Designing a nanobody against an HxlR family transcriptional regulator

The target, from Gammaproteobacteria and possibly one domain of the protein: MAKSQCSLIKNNLEKNSVHTCNAQLTSPIVAAVNMLSGKWKVVILYQLRHKTLRFGELKSVIPNISQKTLTQQLRALEENKLVTRHVYAEIPPRVEYSLTPLADKLSPTLDLLCDWGKLI

The starting nanobody: QVQLQESGGGLVQAGGSLRLSCATSTHSLSRYVLAWFRQAPGKEREFVAVLDGRSGNTDYANSVKNRFTISRDNAKNTVYLQMNSLKPEDTAVYYCAAYKLGPDDYDVGTTPNWGQGTQVTVSS

Computed backbone of the complex, before any changes:
């Protein structure tokens, strides 16, 4: 899957002989990085592991994130289908955020990333 | 302040269907959480359905789940309640409500704007 893509890109750059067809293919690791890019997305996803949080709760557990930045990041995560915004039939209605099933598959990876972060 | 006007109520036989409309004065439903409530004679106003204008996601009271559908038309800035498999217990005045979202979409106001209501009567 991704192996041949990466090999072709490397060969093309080193031999200066290849047309752009290989450059149009995206390896799985590049796709993942693109979806998670920026200072905040991984941190937000980490905080939503195994729980559903209101906006204010989420902001309170992420130091130094501005309200505007959190809004923008949540919109991007929703657009990429990593976060779901829920509305609940209550009085008054309640809005909360959680991981999608796709993003939930990242939970073990996020735990490992956190463990690695403890070493630095 | 957003203005709301319900329509589409009436008399219907049990098992029948009815669609309520809520015309809004807003130019953007995405700034609101829209809801339907109902009030039967002698009872408190109860929640029926909610639609998050930003995401389009919905939720329902258990008593109407799988029978009622809340929806919207963004071009007409109108919210609907499709009511199927109606029962005499559904007889009530139905109200549309709009809760304004905060500037960054994170808060829902505690006090909605209300419509005037539309009567739905389900006869057995």
């Amino acid at each position: 899957m991704a192996k041949s893509q990466c090999s072709l890109i490397k060969n093309n750059l080193e031999k200066n002989s290849v047309h752009t067809c290989n450059a149009q293919l995206t390896s799985p690791i590049v796709a993942a990085v693109n979806m998670l890019s920026g200072k905040w997305k991984v941190v937000i996803l980490y905080q939503l592991r195994h729980k559903t949080l209101r906006f204010g709760e989420l902001k309170s557990v992420i130091p130094n994130i501005s309200q505007k930045t959190l809004t923008q990041q949540l919109r991007a995560l929703e657009e990429n289908k990593l976060v779901t915004r829920h509305v609940y039939a209550e009085i008054p209605p309640r809005v909360e955020y959680s991981l999608t099933p796709l993003a939930d598959k990242l939970s073990p990876t996020l735990d490992l990333l956190c463990d690695w972060g403890k070493l630095i | 302040q957003v203005q709301l006007q319900e329509s589409g109520g009436g008399l219907v036989q049990a098992g029948g269907s009815l669609r309520l409309s809520c015309a809004t004065s807003t130019h953007s439903l995405s700034r609101y959480v829209l809801a339907w409530f109902r009030q039967a004679p002698g009872k408190e106003r109860e929640f029926v359905a909610v639609l998050d204008g930003r995401s389009g996601n919905t939720d329902y009271a258990n008593s109407v789940k799988n029978r009622f559908t809340i929806s919207r038309d963004n071009a007409k800035n109108t919210v609907y309640l499709q009511m199927n498999s109606l029962k005499p217990e559904d007889t009530a005045v139905y109200y549309c409500a709009a809760y304004k979202l905060g500037p960054d979409d994170y808060d829902v106001g505690t006090t909605p704007n209300w419509g005037q209501g539309t009567q739905v009567t389900v006869s057995s």

The site includes a target strand running through Arg85, His86, Val87 and Tyr88, the loop from Ala89 to Pro93, and Val95 on a further strand. Nearby helices supply Phe55, Gly56, Gln67, Thr71, Arg75 and Glu78. The nanobody approaches mainly with its CDR2 and CDR3 loops, while its framework residues Phe37 and Phe47 rest against the target's Ile91.

Structures and outcomes alike are computed, not measured, with each change in binding reflecting a model's assessment of the variant's interface. Residues are numbered sequentially along each chain, without an antibody numbering scheme. Every edit is made in the nanobody and compared with the parent, the best design so far.

What does Ser55Asp do in CDR2? Result: predicted affinity is lower. The parent's serine lies against the target's Arg85, so an acid might seem a natural partner. However, the variant has no reliable modelled pose, and its contacts cannot be read. Aspartate may be too large here, or may be repelled by the target's Glu78.

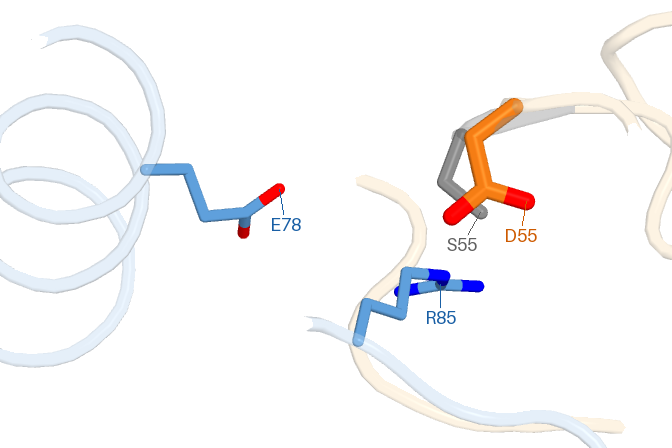
Ser55Asp beside the target's Glu78 and Arg85, with the old side chain gray, the new one orange and target residues blue. Each close-up shows one of several predicted models, with close polar atoms joined by dashes; a bond that most other predictions lack is treated as absent in the text.

How does Asp59Asn, at the far end of CDR2, fare? Result: the calculation disfavors it. Aspartate touches the target's Tyr88 and Ala89 and hydrogen bonds to the Ala89 backbone. Asparagine has nearly the same shape, yet the model cannot place this variant with confidence. A charged carboxylate may accept that backbone bond better than a neutral amide does.

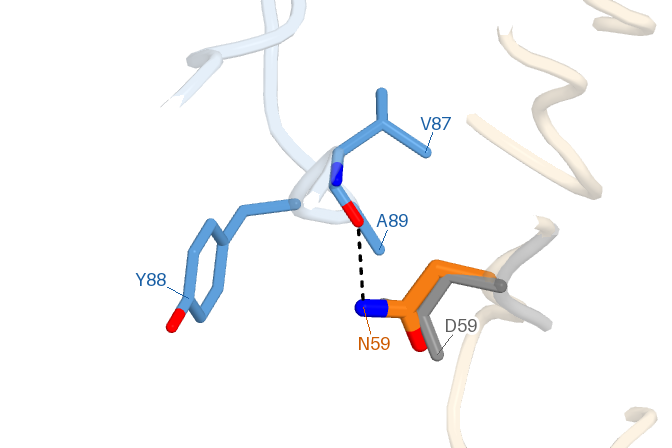
Asp59Asn with the target's Val87, Tyr88 and Ala89.

What happens at position 55 with Ser55Met? Result: predicted affinity falls. Methionine could in principle extend serine's contact along the hydrocarbon stem of the target's Arg85, but no dependable pose emerges. Since both an acid and a nonpolar chain do worse than serine, limited room is a plausible common cause.

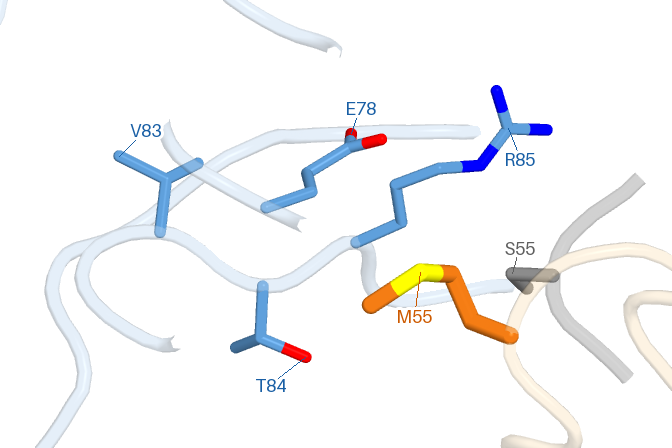
Ser55Met near the target's Glu78, Val83, Thr84 and Arg85.

In CDR3, what comes of Tyr106Thr? Result: the edit is favored by the calculation, and this design becomes the parent. Tyrosine packs against the target's Phe55. Threonine keeps that contact and also meets the target's Gln67. The aromatic ring is evidently dispensable, and a short side chain with both a methyl and a hydroxyl may fit better between a nonpolar neighbor and a polar one.

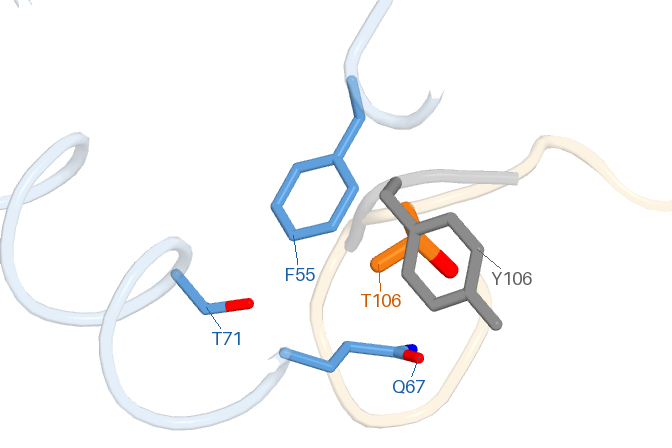
Tyr106Thr with the target's Phe55, Gln67 and Thr71.

What is the effect of Val50Ile, which adds one carbon at the start of CDR2? Result: predicted affinity drops. Valine nestles among the target's Val87, Ala89 and Pro93. Isoleucine still touches Val87 and Pro93 but loses Ala89. The larger residue thus covers less of the patch, which suggests that valine already fills the available space.

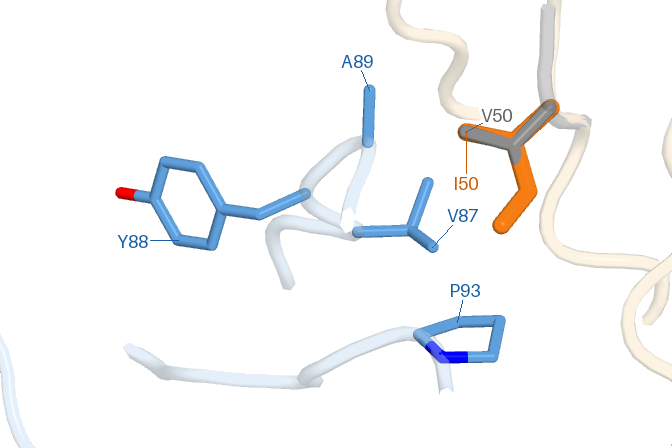
Val50Ile with the target's Val87, Tyr88, Ala89 and Pro93.

How does the calculation treat Asn57Tyr in CDR2? Result: it is strongly disfavored. Asparagine hydrogen bonds to the backbone of the target's Arg85, while the tyrosine variant finds no convincing placement. Reaching a strand's backbone takes a close approach, which a large ring probably obstructs.

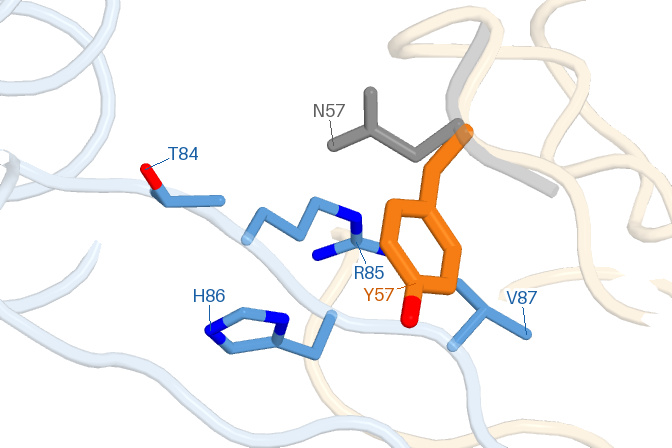
Asn57Tyr along the target's Thr84, Arg85, His86 and Val87.

What follows from Asp104Leu in CDR3? Result: predicted affinity is essentially unchanged, and the parent stays. Aspartate leans on the target's Thr71 and hydrogen bonds to it through its own backbone. Leucine preserves both interactions and adds packing against the target's Gln67 and Lys68. A backbone bond can survive a change of side chain, which may explain the tolerance, but the extra packing brings no evident gain.

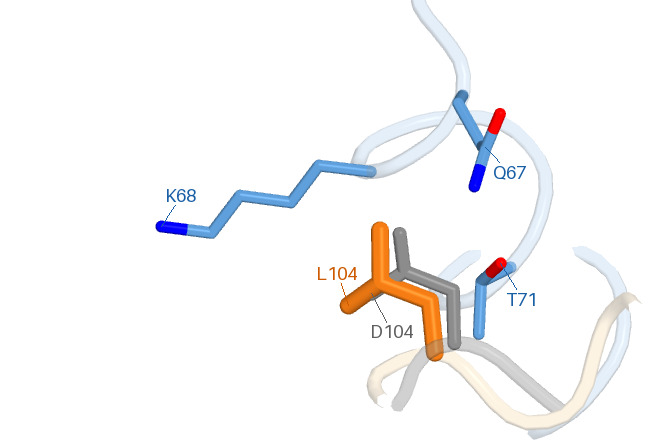
Asp104Leu with the target's Gln67, Lys68 and Thr71.

Back in CDR2, what about Ser55Tyr? Result: predicted affinity is much lower. Serine's contact with the target's Arg85 gives way to a complex that cannot be modelled confidently. Aspartate, methionine and tyrosine differ in chemistry but all exceed serine in size, and the bulkiest does worst. Crowding is the simplest inference.

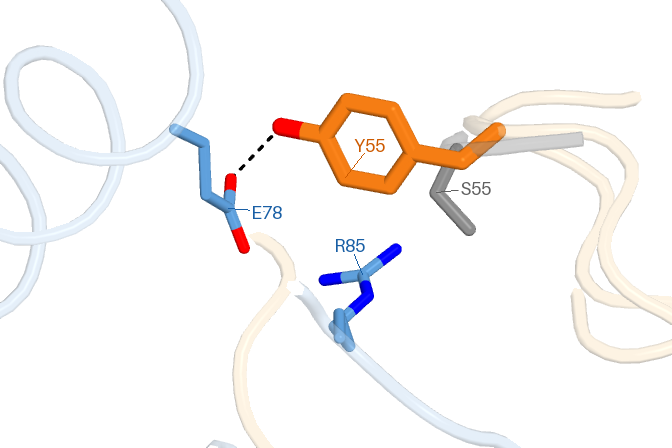
Ser55Tyr beside the target's Glu78 and Arg85.

Where does Val50Tyr leave the design? Result: the calculation disfavors it by a wide margin. In place of valine's fit against the target's Val87, Ala89 and Pro93, there is no trustworthy pose to inspect. If isoleucine is already too large, an aromatic ring would be expected to hold the two surfaces apart.

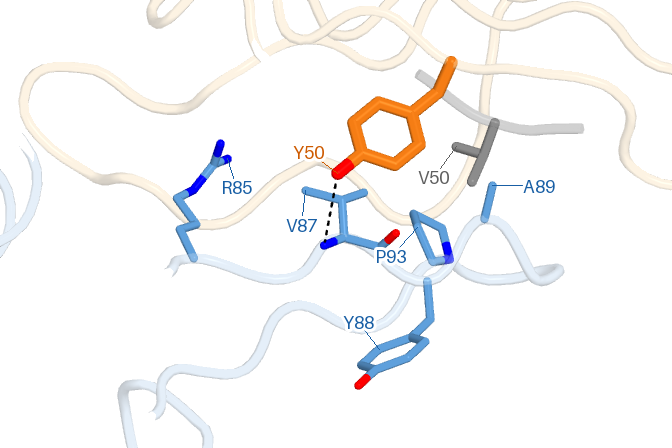
Val50Tyr with the target's Arg85, Val87, Tyr88, Ala89 and Pro93.

What does Asp52Gln bring to CDR2? Result: a steep fall in predicted affinity. Aspartate forms a salt bridge with the target's Arg85 and touches its Val87. With glutamine, the binding geometry is uncertain. The edit both removes the charge and lengthens the side chain, so this trial alone cannot separate the two effects.

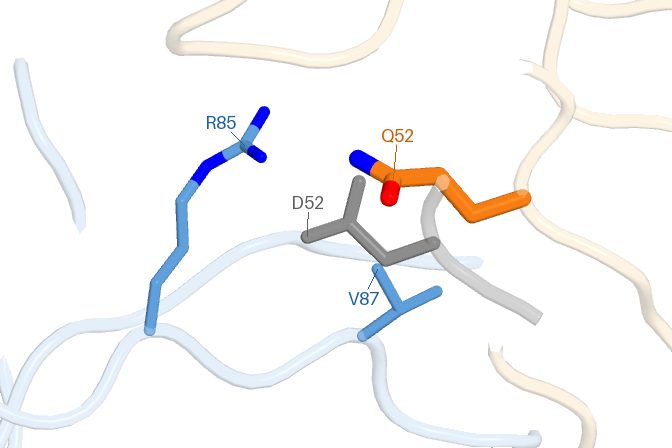
Asp52Gln with the target's Arg85 and Val87.

How does a flexible side chain fare in Val50Met? Result: predicted affinity is far below the parent's. Methionine is nonpolar, like the target's Val87, Ala89 and Pro93 that valine touches, yet the model settles on no reliable arrangement. Taken with isoleucine and tyrosine, this suggests that the patch needs a compact shape as well as hydrophobicity.

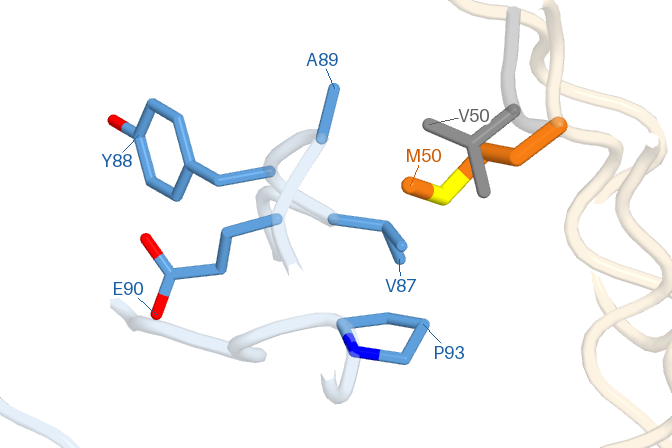
Val50Met with the target's Val87, Tyr88, Ala89, Glu90 and Pro93.

And what of Asp52Asn? Result: this edit is heavily disfavored by the calculation. Asparagine matches aspartate in size but cannot form its salt bridge with the target's Arg85, and the variant lacks a credible pose. Because both amides fare badly whatever their length, the negative charge is probably what matters.

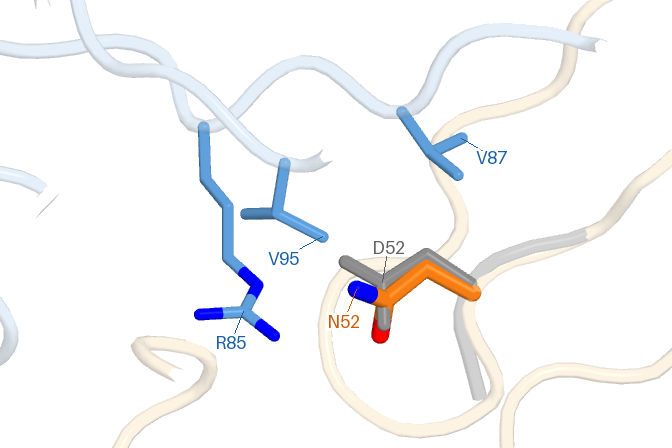
Asp52Asn, with the variant laid onto the parent's pose, beside the target's Arg85, Val87 and Val95.

What happens when Arg54Asp reverses a charge in CDR2? Result: predicted affinity is sharply lower. The nanobody's arginine sits close to the target's like-charged Arg75 and Arg85, which makes a reversal look attractive. It also packs against Arg85, however, and forms a salt bridge with the target's Glu78. The aspartate variant cannot be placed with any certainty. The bridge and the long chain's packing likely outweigh the repulsion, and an acid could itself be repelled by Glu78.

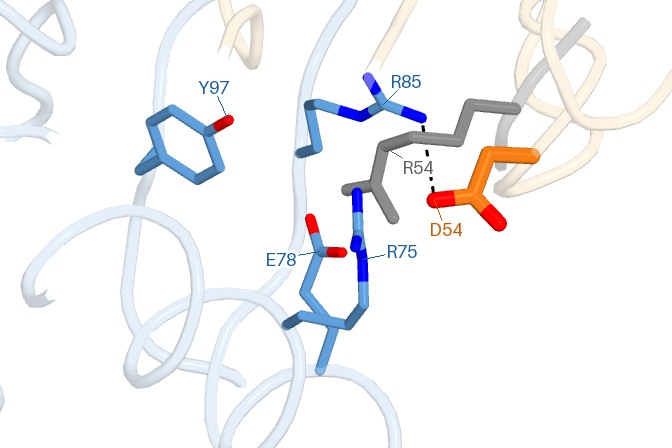
The nanobody's Arg54Asp among the target's Arg75, Glu78, Arg85 and Tyr97.

How does position 57 respond to Asn57Ser? Result: predicted affinity is higher, and the edit joins Tyr106Thr in the parent. Asparagine's hydrogen bond to the backbone of the target's Arg85 is replaced by one from serine to the backbone of Val87, along with packing on His86. Set beside the tyrosine result, this suggests that a small polar residue lets CDR2 lie more comfortably along the strand.

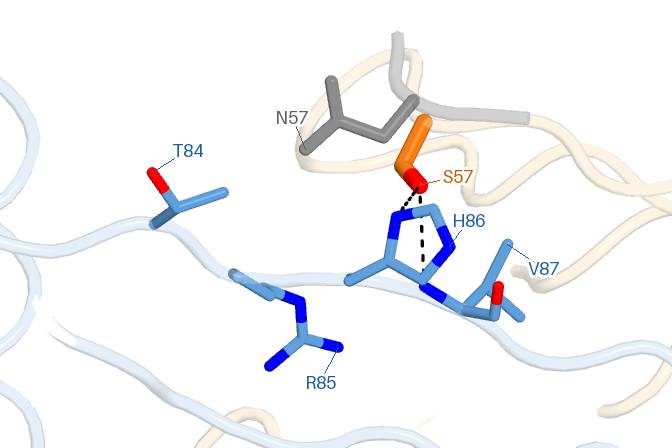
Asn57Ser along the target's Thr84, Arg85, His86 and Val87.

What does Asp107Glu do in CDR3? Result: the calculation is about indifferent, so aspartate is kept. In the current parent, aspartate forms a salt bridge with the target's own Arg54. Glutamate only grazes the target's Arg54, Phe55 and Gly56, and the backbone bond from the nanobody's Asp104 to the target's Thr71 disappears. These losses would suggest a penalty, so the contacts do not explain the even outcome.

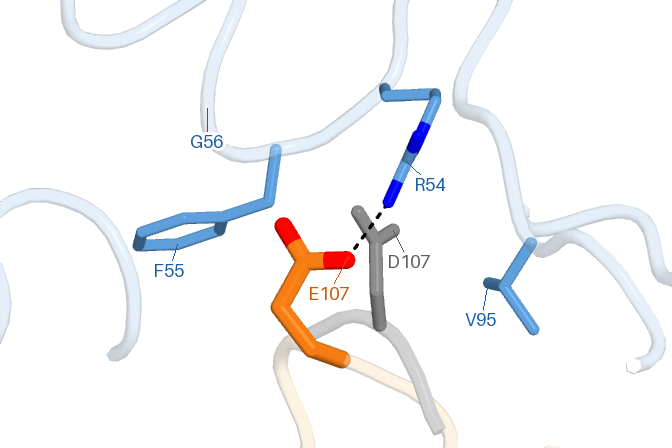
Asp107Glu with the target's Arg54, Phe55, Gly56 and Val95.

What comes of removing a CDR3 side chain with Asp105Gly? Result: the calculation favors it, and the edit is carried forward. Glycine gives up aspartate's salt bridge with the target's Arg75 but keeps the bond from its own backbone to the target's Arg85. Elsewhere, the nanobody's Asp107 gains hydrogen bonds to the backbone of the target's Phe55 and Gly56, and its Thr110 now packs on the target's Pro92, while Asp104 loses its backbone bond to Thr71. Glycine's flexibility may let the loop settle into a fit that is worth more than the lost bridge.

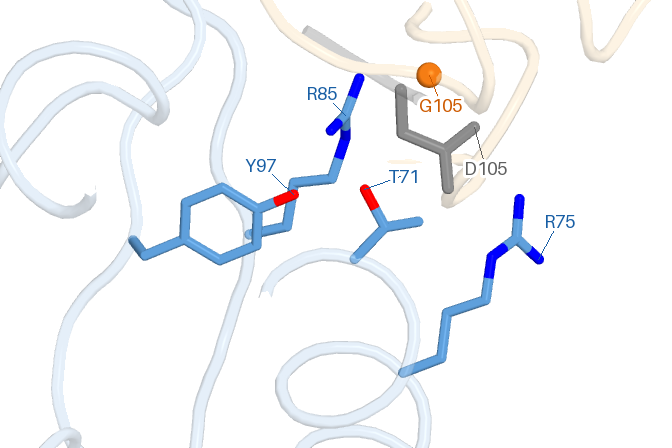
Asp105Gly with the target's Thr71, Arg75, Arg85 and Tyr97.

The best design overall is Asn57Ser/Asp105Gly/Tyr106Thr. Its predicted affinity is far higher than the starting nanobody's, although the modelled interface is only moderately confident.

Its sequence: QVQLQESGGGLVQAGGSLRLSCATSTHSLSRYVLAWFRQAPGKEREFVAVLDGRSGSTDYANSVKNRFTISRDNAKNTVYLQMNSLKPEDTAVYYCAAYKLGPDGTDVGTTPNWGQGTQVTVSS

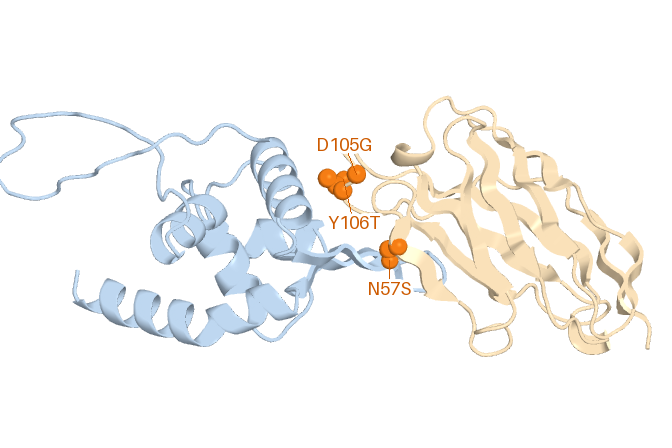
The final complex, with the target pale blue, the nanobody pale orange and the side chains that differ from the start as orange spheres.

What does this target want from a binder? The predictions favor a closely fitted CDR2 along the strand from Arg85 to Tyr88. On the nanobody, that means an acid at 52 for the target's Arg85, arginine at 54 for its Glu78, and aspartate at 59 for its Ala89 backbone. It also means a compact valine at 50 and small serines at 55 and 57. The nanobody's Val33, Phe37, Phe47, Tyr99 and Val108 cover the nonpolar surface from the target's Ala89 to Val95, though no edit tests them.

In CDR3, the predictions favor glycine at 105 and threonine at 106, while accepting aspartate or leucine at 104 and either acid at 107. They argue against added bulk at 50, 55 or 57, neutral amides at 52 or 59, and reversing the charge at 54. Although the site is rich in arginine, adding an acid at 54 or 55 lowers predicted affinity, and each edit that raises it makes a side chain smaller.